The target is a B box-type domain-containing protein from Thermoprotei, possibly a single domain of it: MYCEICGKKIRKVKRCKMCGRIVCESDFDEIKKICKICSLTLCELCEKQLAIGYCQRCEKLVCEDCSVKINAGYLCKNCYAYLER

The starting binder is a nanobody, numbered sequentially along its chain: QVQLVESGGGLVQPGGSLRLSCVASGFTSDGGFIIVFGWFRQAPGKEREGLSLITGRRRPRTSYSDSVKGRFTISRDNAKNTVYLQMNSLKPEDTAVYYCVAFEVRGGSIYDYWGQGTQVTVSS

The predicted pose of the binder on its target:
């Protein structure tokens, strides 16, 4: 079985609890129990869910719950509230 | 077409420093994709090893392996589409081919792109 991040042959299998991918130990965040790609793509507002994109104004990574969909993409809830003032 | 081109490798004495560069091109600019850049290395006869990852645009998030934490620093220059690896306090065991990698994250899938590699040799 091969790591879905680096492609090396896996001796000790790690499964990301967030995306379900099989990864090697070096591509796994043992504290969060998720692969390192998921760990680095968590929403910058809540830190609980995977980001779905970047805020068009502040460029923070945002999940669906912390963003508002606009025609051109997303705004984080903070930027949306600011611009509606 | 996506391309990653590494540079800055070479021969250096133990304790020395090198800065690797990776110029990325061919990615779309619309911001609909999340891209995680990274540096990996492979020494002769050893398995490939992940060293550092970076994502984010204004406030980048980073990760380091224990083997390089404190000695290596990943950074990026968004205007130049370039990712850097500053390598300090180099040791002979850091001798390897170093690869720049991009992970494009979309729709629950990860697509990876690899550079051709640059040789780093740490020797007296």
């Amino acid at each position: 079985m091969y790591c879905e991040i680096c492609g090396k042959k896996i001796r000790k299998v790690k499964r990301c609890k967030m995306c379900g991918r099989i990864v090697c130990e070096s591509d796994f965040d043992e504290i969060k129990k998720i692969c390192k790609i998921c760990s680095l793509t968590l929403c910058e507002l809540c830190e609980k869910q995977l980001a779905i994109g970047y805020c068009q104004r502040c460029e923070k990574l945002v999940c669906e719950d912390c963003s508002v969909k606009i025609n051109a993409g997303y705004l984080c809830k903070n930027c949306y509230a600011y611009l509606e003032r | 077409q996506v391309q990653l081109v590494e540079s800055g490798g070479g021969l250096v004495q133990p304790g020395g420093s090198l800065r690797l560069s990776c110029v990325a091109s061919g990615f779309t600019s619309d911001g609909g994709f999340i891209i995680v850049f990274g540096w990996f290395r492979q020494a002769p006869g050893k398995e490939r090893e992940g060293l550092s990852l970076i994502t984010g645009r204004r406030r980048p998030r980073t990760s380091y392996s224990d083997s390089v934490k404190g000695r290596f620093t990943i950074s990026r220059d968004n205007a130049k589409n370039t990712v850097y690896l500053q390598m300090n306090s180099l040791k002979p065991e850091d001798t390897a081919v170093y690869y720049c990698v991009a992970f494009e994250v979309r729709g629950g899938s990860i697509y990876d792109y690899w550079g051709q590699g640059t040789q780093v040799t740490v020797s007296s």

All structures and binding effects described here are computed predictions, not measurements.

The first step combines R58F in CDR2 with F103V in CDR3, and predicted affinity is essentially unchanged. The pose shifts, and position 58 trades the target's Cys58 for packing and a backbone hydrogen bond with Glu59. The smaller Val103 gives up phenylalanine's packing against target Ile5 and Ile37. Gains and losses may cancel. The starting design remains the template, the best design so far, on which each step builds.

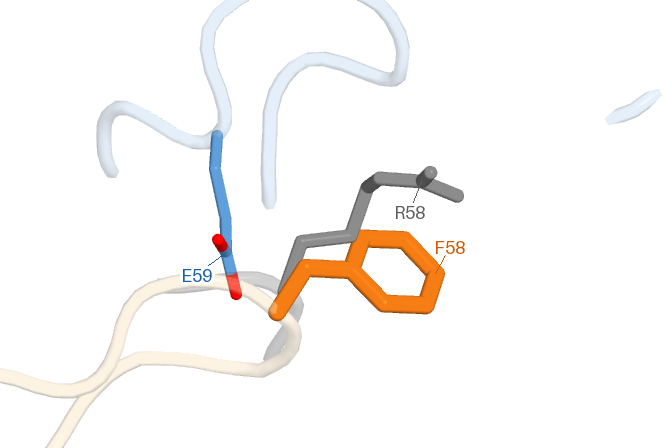
R58F beside target Glu59, with the old binder laid onto the new pose, the old side chain gray, the new one orange and target residues blue. Here and below, any dashes link polar atoms that lie close in one sampled model; the description keeps to bonds found in a majority of the models.

With I34W in CDR1 and D112F in CDR3, predicted affinity falls. The binder's Ile34 sits against a target patch of Thr41, Ala51, Ile52, Gly53, Tyr54 and Leu61. Tryptophan keeps only Ile52, which suggests that it is too bulky. Position 112 merely grazes the target either way.

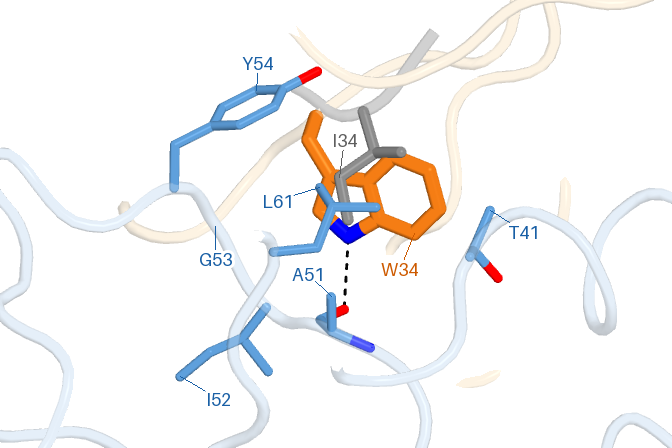
I34W with target Thr41, Ala51, Ile52, Gly53, Tyr54 and Leu61.

Pairing G31Y in CDR1 with L53R in CDR2 gives a far poorer predicted binder. In the template, Gly31 has no stable contact, while Leu53 rests on target Leu40. A charge may be unwelcome on that nonpolar surface, but the variant cannot be placed reliably, so no new contacts explain the result.

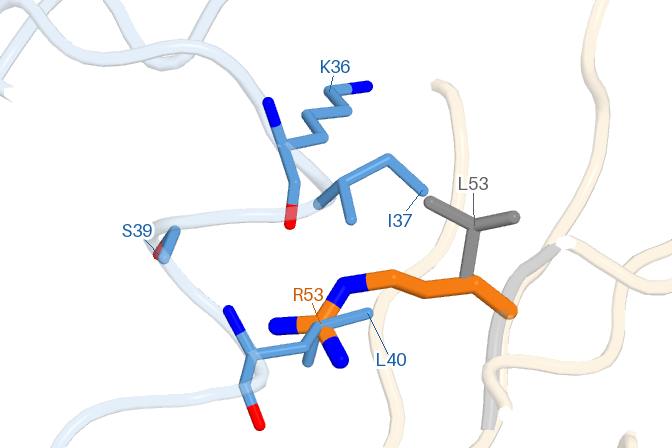
L53R laid onto the earlier pose, near target Lys36, Ile37, Ser39 and Leu40.

The predicted effect of I34Y with the CDR2 substitution R61F is negative. The binder moves, and Tyr34 loses the whole patch that isoleucine covers. Phe61 still meets target Leu40, but lacks arginine's packing against Glu44, its hydrogen bond to the Leu42 backbone and its salt bridge with target Glu47.

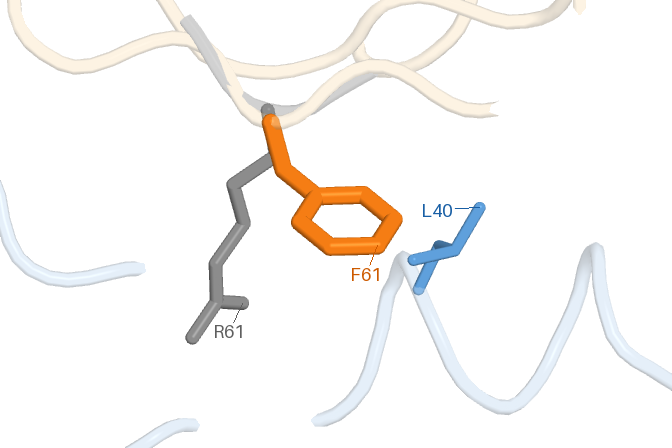
R61F beside target Leu40, with the old binder laid onto the new pose.

A design carrying V36Y in CDR1 and F103M is inferior by the score. Both positions still contact target Ile37, but methionine loses Ile5. The pose also shifts, drawing the binder's Ile34 away from target Thr41, Ala51 and Gly53, so some of the cost may be indirect.

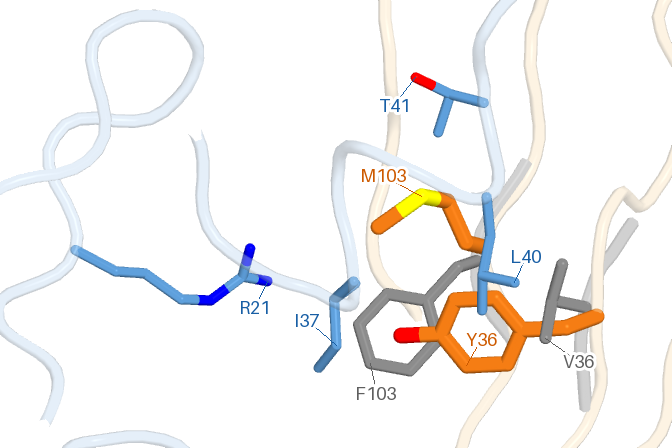
V36Y and F103M near target Arg21, Ile37, Leu40 and Thr41, with the old binder laid onto the new pose.

With G107L and G108I in CDR3, predicted affinity rises. The two glycines offer the target almost nothing. Leu107 now reaches target Ile52, while Ile108 lies against Cys19 and forms a backbone hydrogen bond to Arg21. The added nonpolar contact probably helps, though neither substitution is tested alone. This design becomes the template.

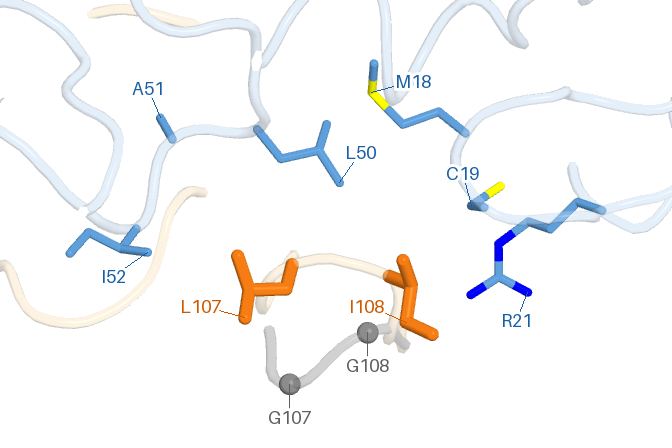
G107L and G108I with target Cys19, Arg21, Leu50 and Ile52.

The next step, R57G in CDR2 with the reversion I108G, has a negative predicted effect. Gly57 only brushes target Tyr54 and Glu59, where arginine makes close contact, and Gly108 loses both Cys19 and the bond to Arg21. This fits a useful role for Ile108 without isolating it.

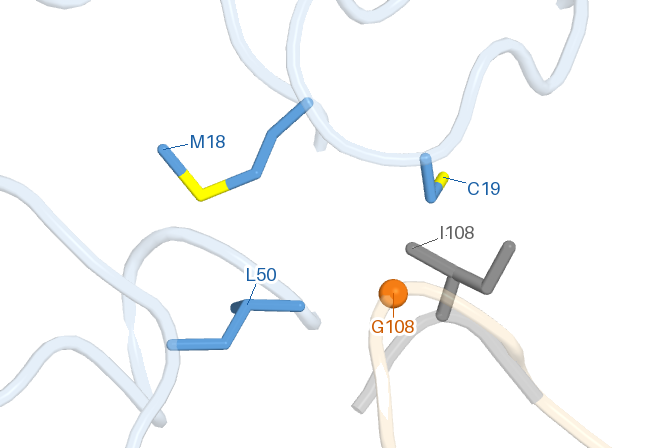
I108G near target Met18, Cys19 and Leu50.

Introducing I34R and L107R makes predicted affinity fall sharply. Arg34 gives up close contact with target Ala51, Gly53, Tyr54 and Leu61, and Arg107 leaves target Ile52 to skim Leu50. Long, charged side chains seem poorly matched to this largely nonpolar surface.

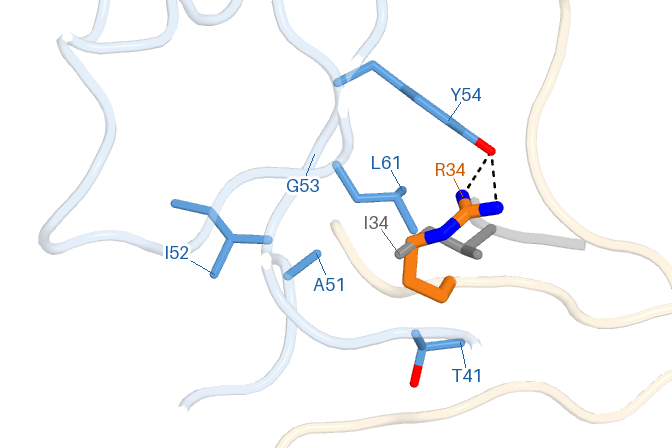
I34R with target Ala51, Gly53, Tyr54 and Leu61.

R57E together with S109D in CDR3 yields a better predicted binder. The substituted residues do not explain why: Glu57 loses target Tyr54 and Glu59, and Asp109, like serine, only grazes target Arg21, although their charges are complementary. The benefit may come from nearby adjustments, since the binder's Thr55 and Gly56 gain hydrogen bonds to target Tyr54, and its Leu53 reaches target Ile37. Both substitutions enter the template.

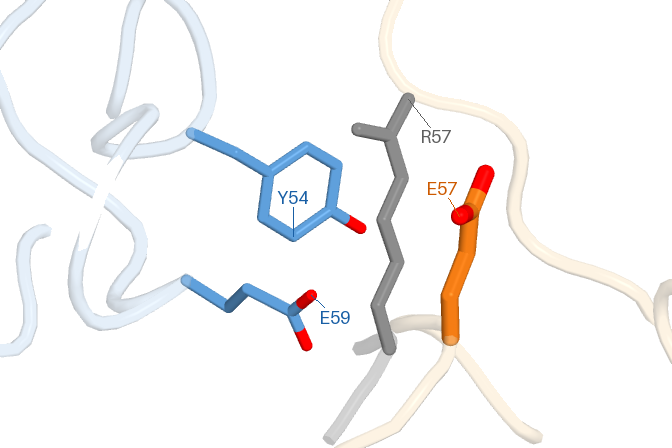
R57E near target Tyr54 and Glu59.

For G56I and R61Q, both in CDR2, the predicted effect is strongly negative. Ile56 loses the backbone hydrogen bond to target Tyr54, perhaps because a branched side chain restricts the loop. Gln61 hydrogen bonds to target Glu44 and removes a like charge near Lys32, but gives up arginine's packing against Leu40, Glu44 and Leu61.

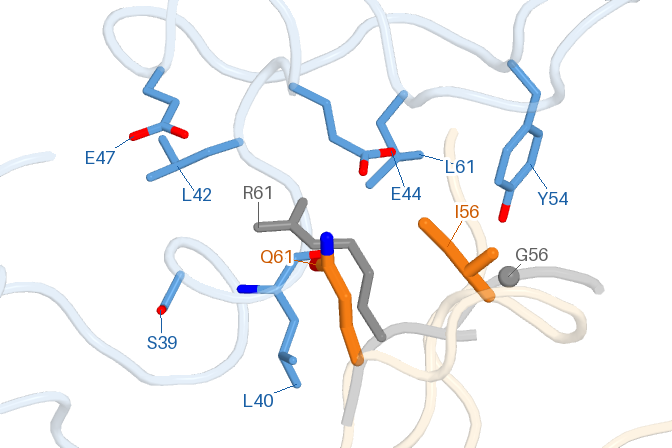
G56I and R61Q with target Leu40, Glu44, Tyr54 and Leu61.

Combining R59K in CDR2 with I110Q in CDR3 gives a design far inferior by the score. Lysine keeps the charge of Arg59 but not its salt bridge to target Glu44. In a shifted pose, Gln110 retains target Arg21 and bonds to the Cys19 backbone, yet loses isoleucine's contact with Ile37. A new hydrogen bond evidently need not repay such losses.

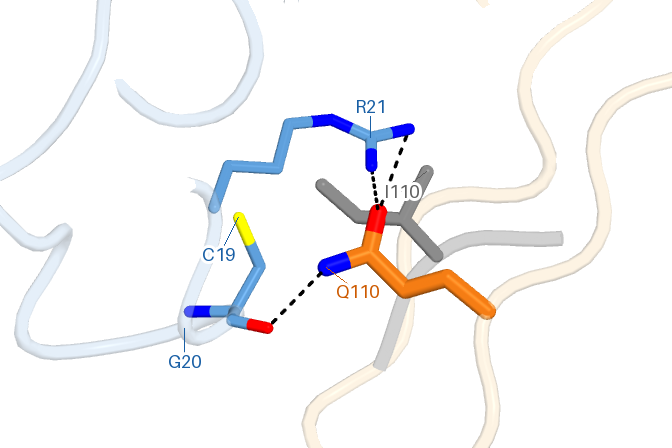
I110Q with target Cys19, Gly20 and Arg21, with the old binder laid onto the new pose.

After I34E and I108P, predicted affinity falls steeply. Glu34 keeps target Thr41 and hydrogen bonds to Tyr54, but no longer covers the rest of the patch. Pro108 scarcely reaches target Cys19 and loses the backbone bond to Arg21, plausibly because proline constrains the chain and has no amide hydrogen.

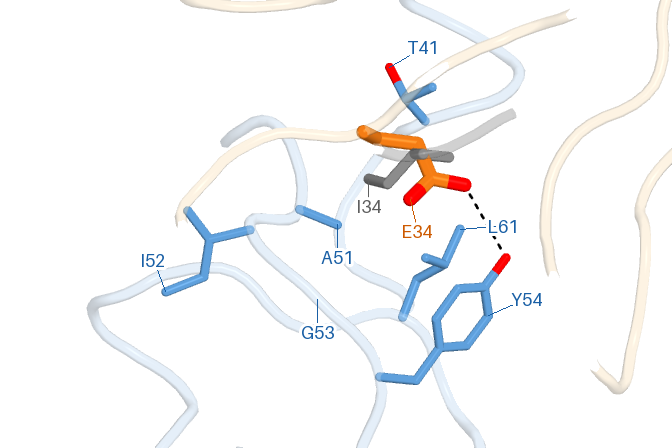
I34E with target Thr41, Ala51, Gly53, Tyr54 and Leu61.

The variant with G56Q and R58K is a much poorer predicted binder. Gln56 keeps the backbone bond to target Tyr54 and even adds packing there, whereas Lys58 loses arginine's packing and backbone bond with target Glu59. The binder's Glu57 also comes close to target Glu44, so charge repulsion may contribute.

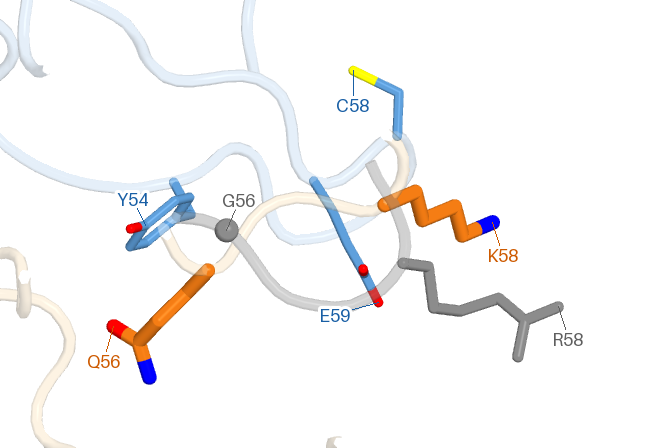
G56Q and R58K with target Tyr54, Cys58 and Glu59.

T62S in CDR2 and F103Q together have a large negative predicted effect. Position 62 stays at the fringe of target Leu40. Gln103 keeps target Ile37 but loses Ile5, and the binder's Ile108 bond to Arg21 and Trp114 contact with Cys6 also disappear. Because the earlier Val103 variant loses Ile5 at no net cost, these wider changes may matter.

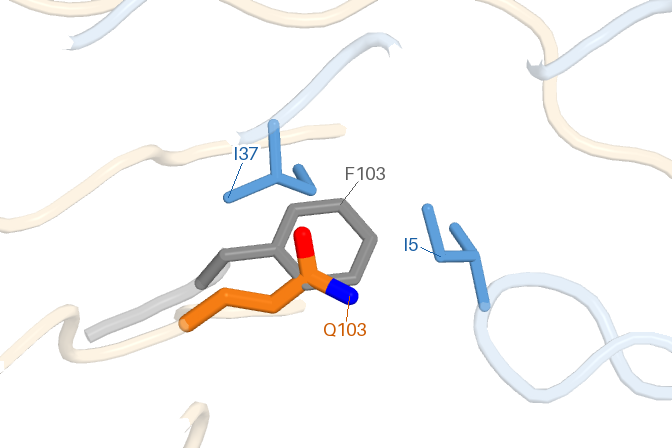
F103Q with target Ile5 and Ile37.

When I34R is paired with L107G, the design is far inferior by the score. Arg34 again fails to cover isoleucine's patch, only skimming target Ala51 and Ile52. Gly107 has no side chain to lay against target Leu50, the partner of Leu107 in the current template.

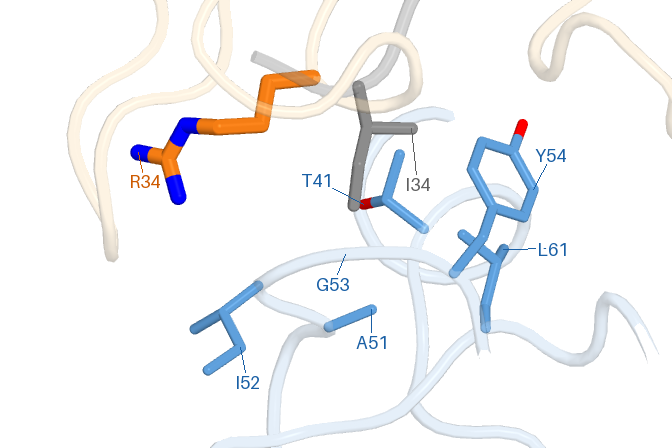
I34R with target Thr41, Ala51, Ile52, Gly53, Tyr54 and Leu61.

With R61F and D109W, predicted affinity falls markedly. Phe61 touches target Glu44 without complementing its charge, and loses Leu40 and Leu61. Trp109, despite its size, makes no more contact with target Arg21 than aspartate does. Each substitution removes a charge near an opposite one, so either could be responsible.

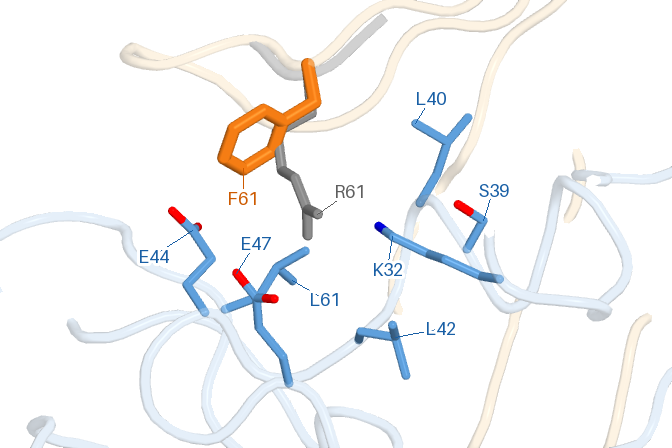
R61F with target Lys32, Leu40, Glu44, Glu47 and Leu61.

The predicted effect of T55V in CDR2 with D112S is positive. Valine replaces threonine's hydroxyl with a methyl group, giving up the hydrogen bond to target Tyr54 while keeping Leu40 and adding Leu61. Ser112 makes no lasting contact, where aspartate grazes target Ile5, and the binder's Arg61 gains a salt bridge with target Glu44. A nonpolar group plausibly suits the two leucines, though the credit belongs to the pair. Both substitutions are kept.

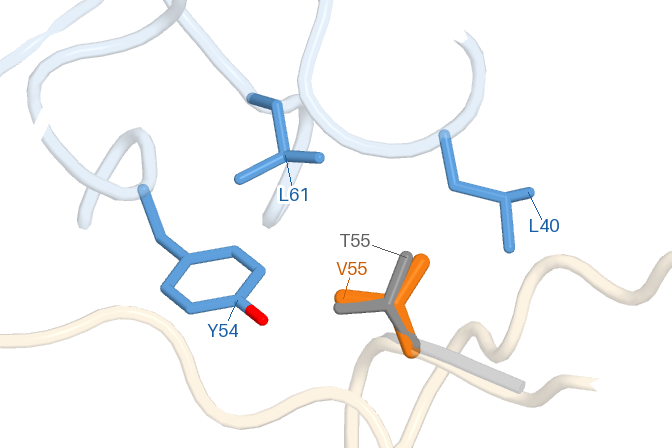
T55V with target Leu40, Tyr54 and Leu61.

The best design overall carries T55V, R57E, G107L, G108I, S109D and D112S. It is a far better predicted binder than the starting nanobody, with a confidently modelled interface.

Its sequence is: QVQLVESGGGLVQPGGSLRLSCVASGFTSDGGFIIVFGWFRQAPGKEREGLSLIVGERRPRTSYSDSVKGRFTISRDNAKNTVYLQMNSLKPEDTAVYYCVAFEVRLIDIYSYWGQGTQVTVSS

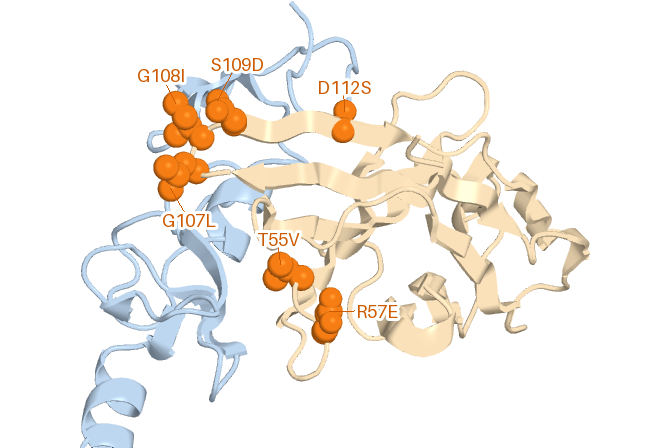
The whole final complex, with the target pale blue, the binder pale orange and side chains that differ from the start as orange spheres.

The predictions favor broad nonpolar coverage of this target, although paired substitutions make each position's preference an inference. On the binder, Ile34 suits the target's Ala51, Gly53, Tyr54 and Leu61, while Leu53 and Val55 cover target Leu40. In CDR3, hydrophobic Phe103, Val105 and Ile110 gather around target Ile37, and aliphatic side chains at 107 and 108 extend the interface to target Leu50 and Cys19. Framework residues Phe40, Arg48 and Trp114 hold the target's Cys6.

On the polar side, the predictions favor keeping binder Gly56, whose backbone bonds to target Tyr54, and arginines at 58, 59 and 61 facing target Glu59 and Glu44. Position 57 needs no positive charge. They argue against aromatic or charged residues at 34, arginine at 53 or 107, glutamine at 103 or 110, glycine at 107 or 108, proline at 108, larger residues at 56 and replacement of Arg61. Even lysine is not a safe stand-in for arginine at 58 or 59.